# Substitutions in a minibinder against a Salinicoccus DUF1659 protein

This site poses a mixed chemical problem. It combines an exposed strand edge, flanked by arginines, with a helix whose nonpolar side chains lie among acids and amides. A binder has to satisfy backbone hydrogen bonds and cover greasy surface without stranding polar groups. The target is a DUF1659 domain-containing protein from Salinicoccus, or possibly one domain of it, and the binder has 81 residues.

Target sequence: MIKSLSAKFYFIEVDGEGEERLRFRSVRNLDTNATDADINTLADIYQNLSNDFYPTVEKEEVYVIK

Starting binder: DEDGDEEEGEVPPNSPIAAATRRAAAARPPARVNGRRAALQKNKRAFVRYMTRRMSPAARIMSPGQMRSLRRLFRRAVRRQ

Predicted structure:
């Protein structure tokens, strides 16, 4: 049984010295029935709000085993 | 953030997801995305219309608190334009 669902948005950030850093933004406790399309819609929203680009997006599911 | 549902962090540079992210960024230059984003950045009304349309279905999968946080980010983004 699924306990929780999170979306992770990964991006590359260049600091003031020109160094590339890999970063992520996470949105936790989403509706567990959210589809991949729903997650991609969130990524698009957050990209436009932060002026970022998210080349990779993960859906993280946590399950209850017992 | 009042709900604590959003977080940011660094990714270890040699992790598999970091490598995958670099590959995806290199394989798919955002030329079409850059054009759309540039157009939206030049036209506040178009930005508001686009984002309102995209945020409407988000309410189905986010809590009311998460939606309040998202709307705050949206208002900030509009002011920056």
């Amino acid at each position: 049984m699924i306990k929780s669902l999170s979306a992770k948005f990964y991006f590359i950030e260049v600091d003031g010295e020109g160094e590339e850093r890999l970063r992520f933004r996470s949105v936790r406790n989403l509706d567990t029935n959210a589809t991949d399309a729903d997650i991609n819609t969130l990524a698009d929203i957050y990209q436009n709000l932060s002026n970022d680009f998210y080349p990779t997006v993960e859906k993280e599911e946590v399950y209850v085993i017992k | 953030d009042e709900d604590g549902d959003e977080e940011e962090g660094e990714v270890p540079p040699n992790s598999p997801i970091a490598a995958a992210t670099r590959r995806a960024a290199a394989a798919r230059p955002p030329a079409r995305v850059n054009g759309r984003r540039a157009a939206l950045q030049k036209n506040k009304r178009a930005f508001v219309r686009y984002m309102t349309r995209r945020m409407s279905p988000a309410a189905r999968i986010m809590s009311p608190g998460q939606m309040r946080s998202l709307r705050r980010l949206f208002r900030r983004a509009v002011r920056r334009q």

All structures and outcomes here are computed predictions, and none is an experimental observation.

Initially, binder residues 5 to 11 pair with the target strand from Leu22 to Arg28. The binder's first helix lies over target Tyr10, Leu22 and Pro55, and its third and fourth helices cover target Ile45, Tyr46 and Leu49. Each round is compared with the parent sequence, the best design up to that point. Substitutions are always in the binder.

## Round 1: Leu11, Gln22 and Ser47

With leucine in place of Val11, glutamine in place of Arg22 and serine in place of Phe47, the design underperforms heavily in silico. The prediction yields no reliable complex, so new contacts cannot be read. In the parent, Val11 ends the paired strand against target Tyr10, Leu22, Arg23 and Phe24, while the other two only graze the target. Losing Phe47 might disturb the binder's own core, but the cause is unresolved.

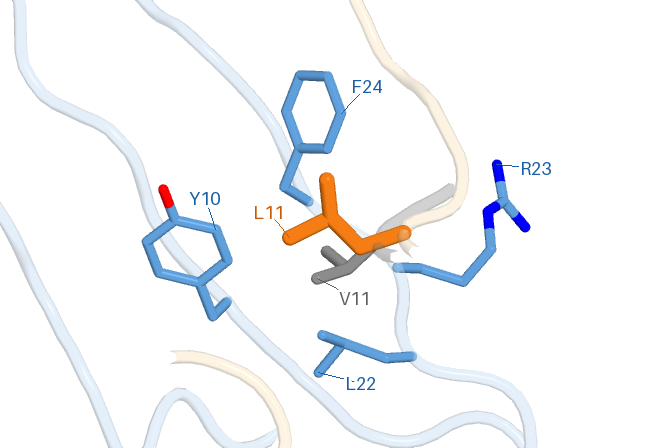
Leucine in place of Val11 near target Tyr10, Leu22, Arg23 and Phe24, with the old side chain gray, the new one orange and target residues blue. The close-ups each come from a single predicted structure, whose polar contacts are dashed; the text follows the consensus of the predictions, so the two can differ.

## Round 2: Val37, Asn40 and Lys54

Valine in place of Arg37, asparagine in place of Leu40 and lysine in place of Arg54 leave performance essentially unchanged. Lys54, in the third helix, preserves the salt bridge to target Asp44 and the packing on Ile45. Val37 gives up hydrogen bonds to target Asn51 and Asp52, which therefore seem dispensable, and Asn40 forms no lasting contact.

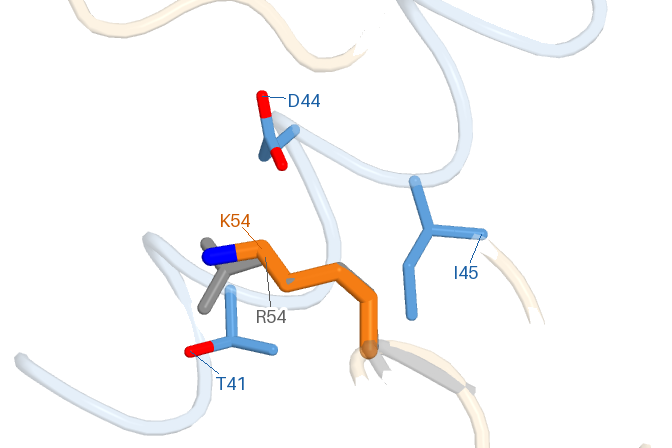
Lysine in place of Arg54, beside target Thr41, Asp44 and Ile45.

## Round 3: Gln28 and His54

A variant with glutamine in place of Arg28 and histidine in place of Arg54 underperforms in silico. Gln28 settles on target Phe53 as binder Pro30 leaves it. The shorter His54 still touches target Ile45 but loses all contact with Asp44, and this reduced coverage of the helix may be the cost.

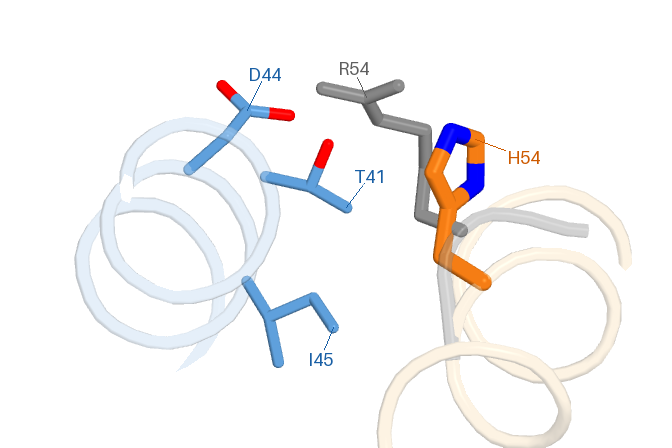
Histidine in place of Arg54, with target Thr41, Asp44 and Ile45.

## Round 4: Ile37, Arg57 and Lys77

Isoleucine in place of Arg37, arginine in place of Pro57 and lysine in place of Ala77 together outperform the parent in silico. Ile37 trades polar contacts for packing on target Asn48. Arg57 reaches target Thr41 and forms a salt bridge with Asp38, where proline had no stable partner. Lys77, in the fourth helix, stays on target Leu49 and adds a hydrogen bond to Asn51. Broader coverage of the target helix plausibly helps, although the credit cannot be divided. All three are carried forward.

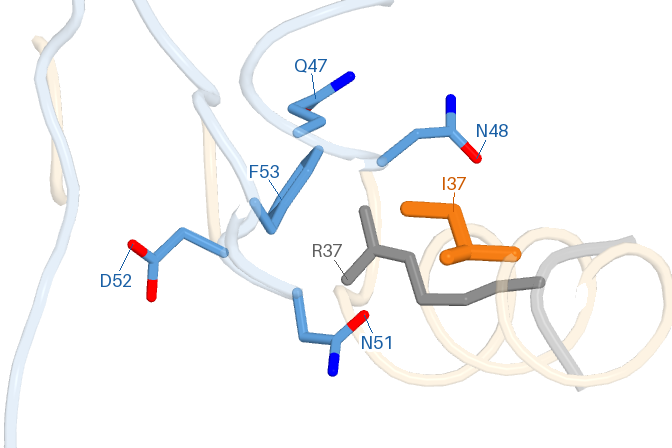
Isoleucine in place of Arg37, near target Asn48, Asn51 and Asp52.

## Round 5: Asn7 and Ala9

Asparagine in place of Glu7 and alanine in place of Gly9 make no appreciable difference. Both strand positions keep their backbone hydrogen bonds, to target Ser26 and Phe24 respectively, and Ala9 picks up the Phe24 packing that position 7 loses. Pairing through the backbone probably explains the tolerance.

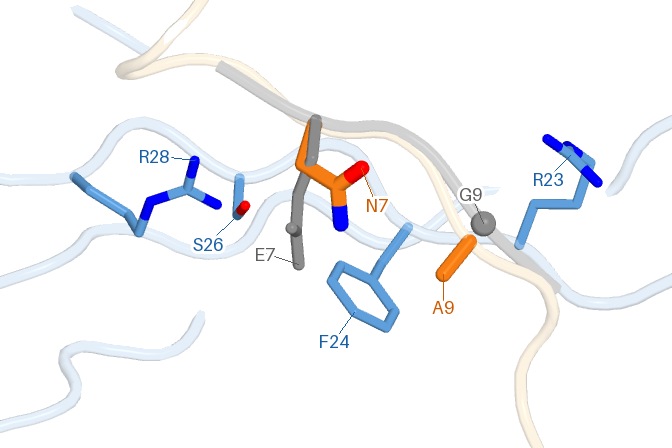
Asparagine in place of Glu7 and alanine in place of Gly9, along target Phe24 and Ser26.

## Round 6: Leu7 and Ala77

The design underperforms with leucine in place of Glu7 and alanine in place of Lys77. Leu7 remains paired with target Ser26, but its side chain shifts from Phe24 and Ser26 to Arg28. Ala77 touches target Leu49 but cannot hydrogen-bond to Asn51, and binder Arg57 also loses its contacts. Either substitution could be responsible.

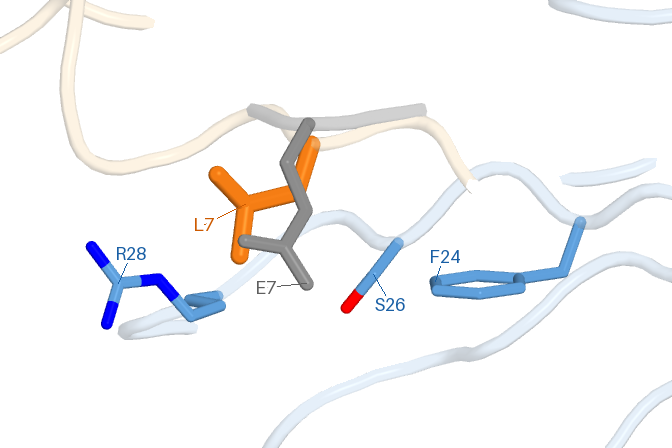
Leucine in place of Glu7, near target Phe24, Ser26 and Arg28.

## Round 7: Val37 and Leu57

With valine in place of Ile37 and leucine in place of Arg57, the design matches the parent. Val37 only brushes target Asn48, and Leu57 retains packing on Thr41 without the Asp38 salt bridge. Neither that ion pair nor close packing at position 37 appears necessary.

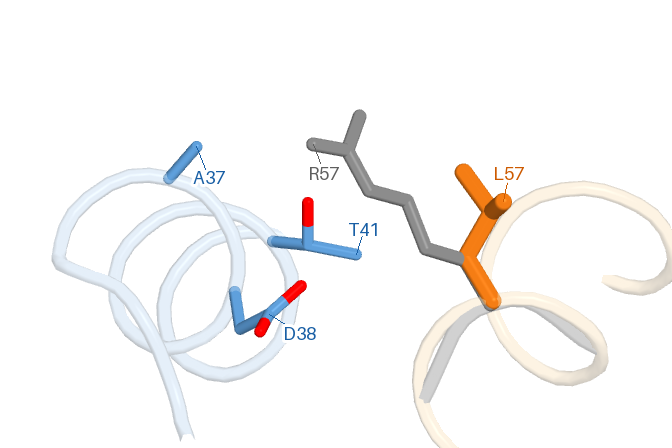
Leucine in place of Arg57, beside target Asp38 and Thr41.

## Round 8: Val51 and Ser77

Performance holds level with valine in place of Met51 and serine in place of Lys77. The smaller Val51 releases target Ile45 and Asn48 but remains a nonpolar partner for Leu49. Ser77 exchanges the hydrogen bond to target Asn51 for one to the Leu49 backbone, which may compensate.

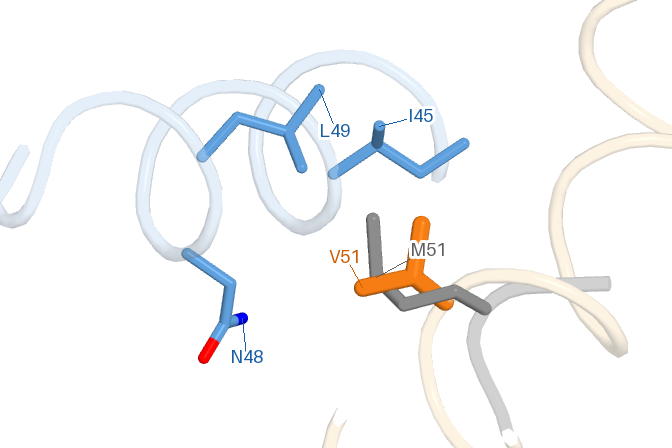
Valine in place of Met51, facing target Ile45, Asn48 and Leu49.

## Round 9: Arg18, Trp55 and His61

Arginine in place of Ala18, tryptophan in place of Met55 and histidine in place of Ile61 cause the design to underperform by a wide margin. Arg18 still rests on target Leu22, but bulky Trp55 scarcely reaches Ile45, suggesting a poor fit. His61, ending the third helix, keeps its packing and adds hydrogen bonds to target Asp31 and Asp38. These may not repay the cost of burying a polar ring.

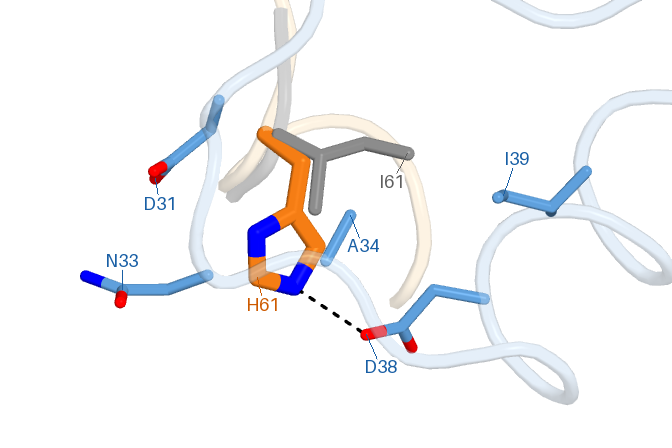
Histidine in place of Ile61, among target Asp31, Ala34 and Asp38.

## Round 10: Tyr5, Ala40 and Arg50

The combination of tyrosine in place of Asp5, alanine in place of Leu40 and arginine in place of Tyr50 also underperforms severely. Tyr5 keeps its backbone pairing with target Arg28 but loses packing there and the hydrogen bond to Asn29. An acid probably suits this basic neighborhood better. Arg50 loses tyrosine's contacts with target Asp44 despite its complementary charge, and Ala40 lies clear of the target.

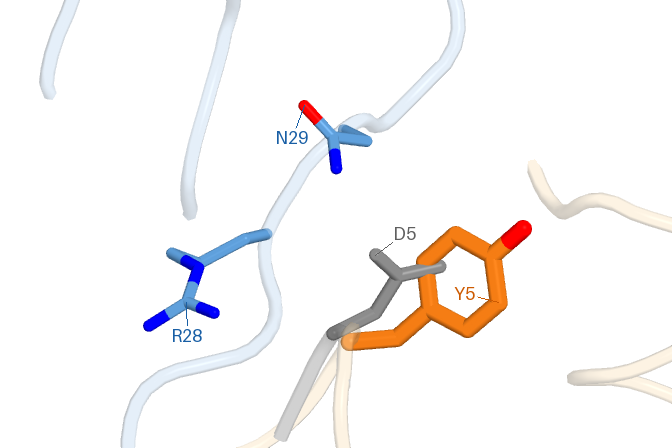
Tyrosine in place of Asp5, next to target Arg28 and Asn29.

## Round 11: Gln6, Leu33 and Asp77

Given glutamine in place of Glu6, leucine in place of Val33 and aspartate in place of Lys77, the design underperforms in silico. Gln6 preserves the hydrogen bond to target Tyr46, and Leu33 still lies on Phe53. Asp77 loses the hydrogen bond to target Asn51 and sets a carboxylate against Leu49. That mismatch may matter, as may removing an acid from the strand.

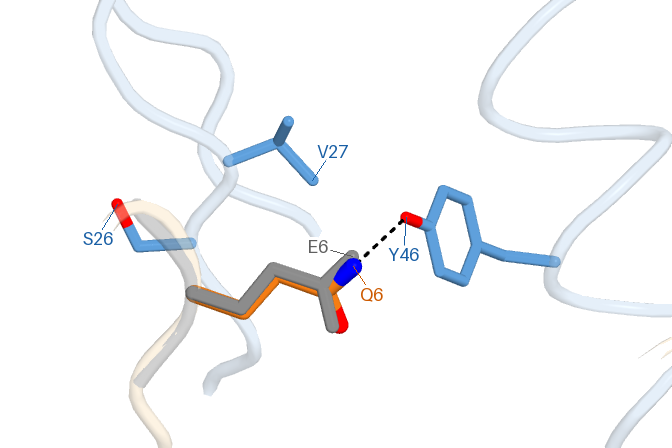
Glutamine in place of Glu6, near target Ser26, Val27 and Tyr46.

## Round 12: Ile8 and Gln51

Isoleucine in place of Glu8 with glutamine in place of Met51 underperforms sharply. Ile8 forfeits salt bridges to target Arg23 and Arg25, and binder Glu10 loses its own to Arg23. Gln51 hydrogen-bonds to target Asn48 but leaves Ile45. Because valine also left Ile45 without evident harm, any penalty at position 51 more likely reflects an amide against Leu49.

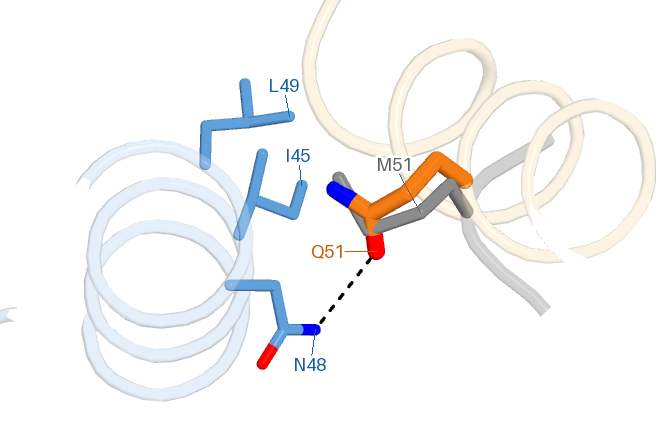
Glutamine in place of Met51, facing target Ile45, Asn48 and Leu49.

## Round 13: Asp2 and Leu54

With aspartate in place of Glu2 and leucine in place of Arg54, the design outperforms the parent in silico. Position 2 has no persistent contact either way. Leu54 gives up the salt bridge to target Asp44 and a hydrogen bond to Thr41, yet packs against both and Ile45. Binder Ile61 regains target Leu42, while Tyr50 leaves Asp44 and Arg57 loses its salt bridge. Leucine is the likelier contributor, though it is not tested alone. Taken with the lysine and histidine results, this suggests that aliphatic coverage matters more here than charge. Both substitutions enter the parent sequence.

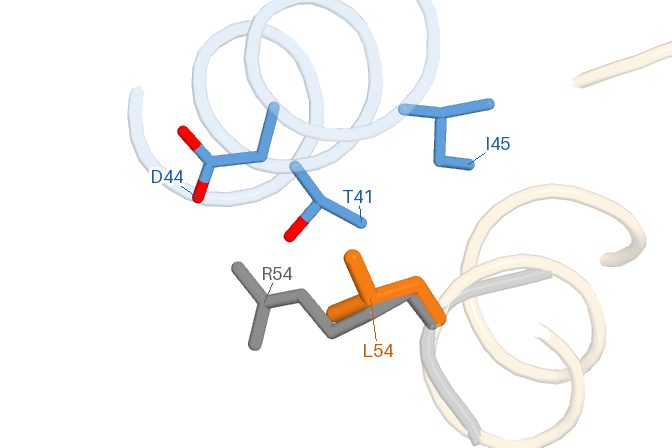
Leucine in place of Arg54, against target Thr41, Asp44 and Ile45.

## Round 14: Glu3, Leu11 and Arg26

Glutamate in place of Asp3, leucine in place of Val11 and arginine in place of Ala26 perform on a par with the parent. Positions 3 and 26 stay off the interface. Leu11 loses target Arg23 but keeps Tyr10, Leu22 and Phe24, which suggests that it was not the main problem in round 1.

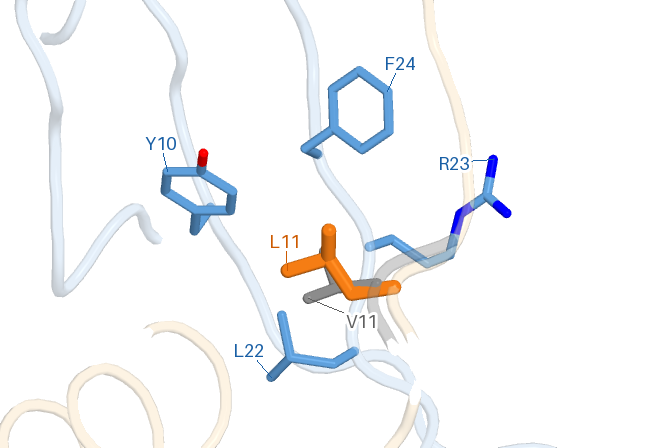
Leucine in place of Val11, among target Tyr10, Leu22, Arg23 and Phe24.

## Round 15: Leu11 and Leu55

Little changes with leucine in place of Val11 and leucine in place of Met55. Leu11 repeats its previous contacts, and Leu55 covers target Ile45 as methionine does. Both sites seem to accept a similar aliphatic side chain.

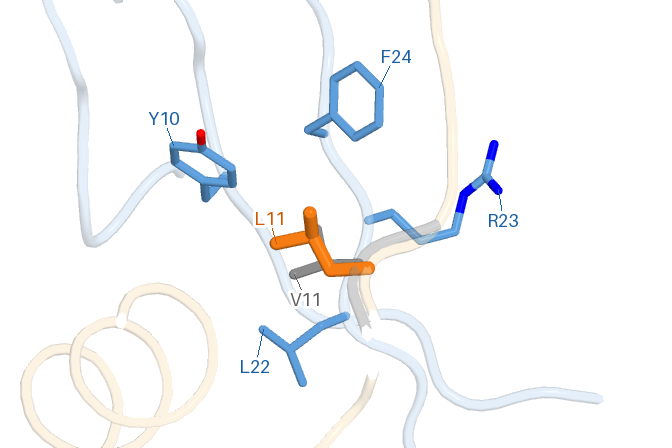
Leucine in place of Val11, with target Tyr10, Leu22 and Phe24.

## Round 16: Asn61 and Phe77

A design carrying asparagine in place of Ile61 and phenylalanine in place of Lys77 underperforms drastically. Asn61 gains a hydrogen bond to target Asp38 but loses Leu42. Phe77 touches target Leu49 without bonding to Asn51, and binder Leu54 slips off Thr41 and Asp44. Both polar replacements at position 61 accompany large losses, hinting at a nonpolar preference, though neither is isolated.

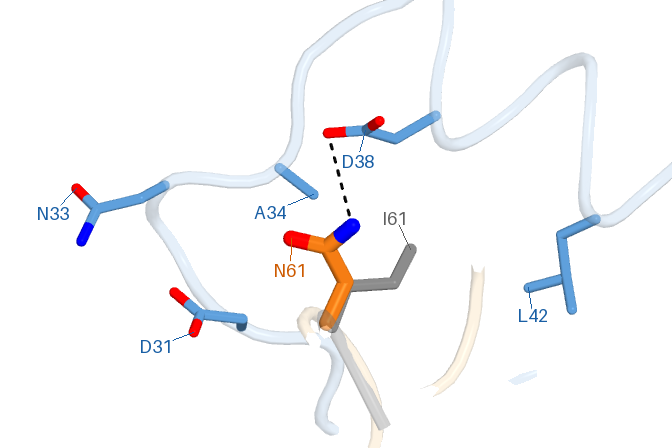
Asparagine in place of Ile61, among target Asp31, Ala34, Asp38 and Leu42.

## Round 17: Met6, Tyr17 and Tyr66

Methionine in place of Glu6, tyrosine in place of Ile17 and tyrosine in place of Gln66 underperform as a set. Met6 packs more widely, including on target Phe9 and Val27, but loses the Tyr46 hydrogen bond. Tyr17 leaves target Tyr10, and Tyr66 adds packing on Val27 and Arg28. Meanwhile, binder Gly4 and Asp5 lose their backbone bonds to target Arg28, so the added bulk may displace the start of the strand.

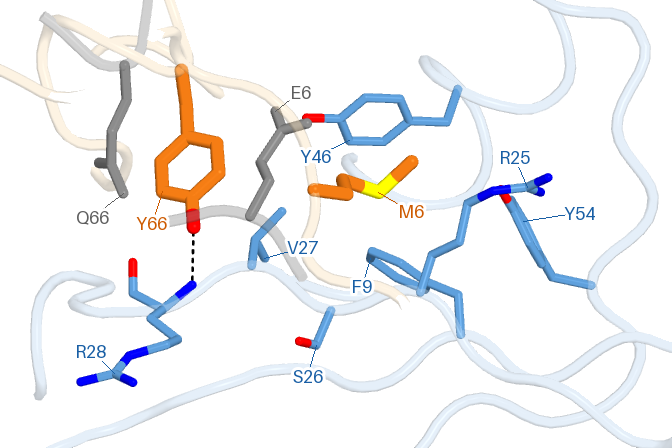
Methionine in place of Glu6 and tyrosine in place of Gln66, around target Val27, Arg28 and Tyr46.

## Round 18: Trp10, Arg11 and His77

With tryptophan in place of Glu10, arginine in place of Val11 and histidine in place of Lys77, the design underperforms in silico. Trp10 replaces salt bridges to target Arg21 and Arg23 with packing alone. Arg11 leaves target Tyr10 and brings positive charge near Lys8. His77 bonds to the target Leu49 backbone, as the tolerated serine did, so poorer charge matching along the strand is the likelier explanation.

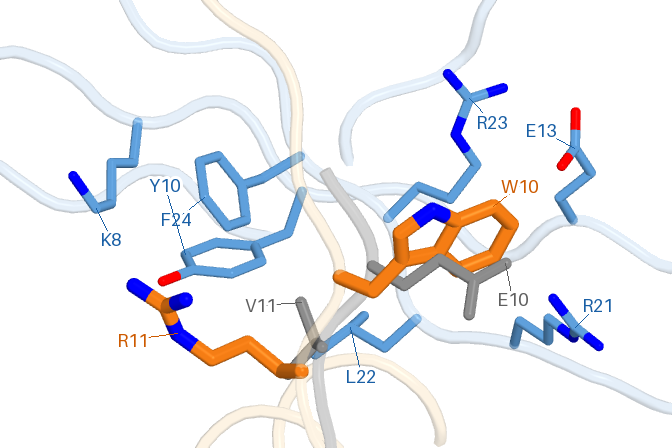
Tryptophan in place of Glu10 and arginine in place of Val11, near target Lys8, Tyr10, Arg21 and Arg23.

## The final design

The best design is that of round 13, which differs from the start by Asp2, Ile37, Leu54, Arg57 and Lys77. It outperforms the starting binder in silico, and its interface is predicted with confidence.

Final binder: DDDGDEEEGEVPPNSPIAAATRRAAAARPPARVNGRIAALQKNKRAFVRYMTRLMSRAARIMSPGQMRSLRRLFRRKVRRQ

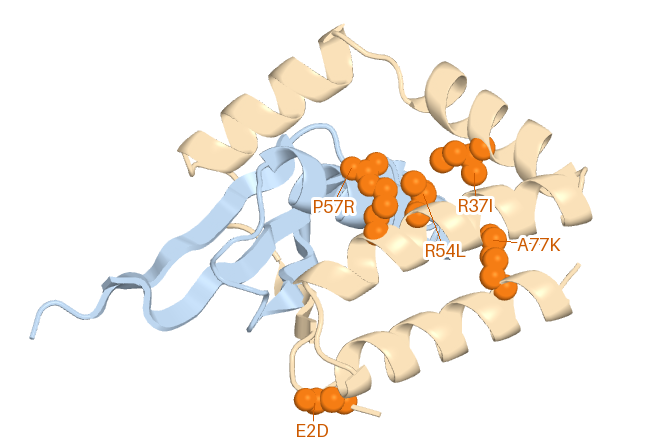
The final complex, with the target pale blue, the binder pale orange and side chains that differ from the start as orange spheres.

## What the predictions favor at this site

Along the target strand, the predictions favor intact backbone pairing and acidic binder residues: Asp5 beside target Arg28, Glu6 at Tyr46, and Glu8 and Glu10 opposite Arg21, Arg23 and Arg25. Position 11 suits valine or leucine against target Tyr10, Leu22 and Phe24.

On the target helix, they favor moderately sized nonpolar side chains at binder positions 51, 54, 55 and 61, covering target Thr41, Leu42, Ile45 and Leu49. Leu70 and Phe74 extend that surface but remain untested. At position 77, lysine or serine can touch target Leu49 while hydrogen-bonding nearby. Salt bridges to target Asp38 and Asp44 appear optional.

The changes to avoid are removing the strand's acids at positions 5, 6, 8 and 10, placing positive charge at 11, introducing polar groups at 51 or 61, and adding bulky aromatics at 55 or 66. Because every round combines substitutions, these preferences remain inferences.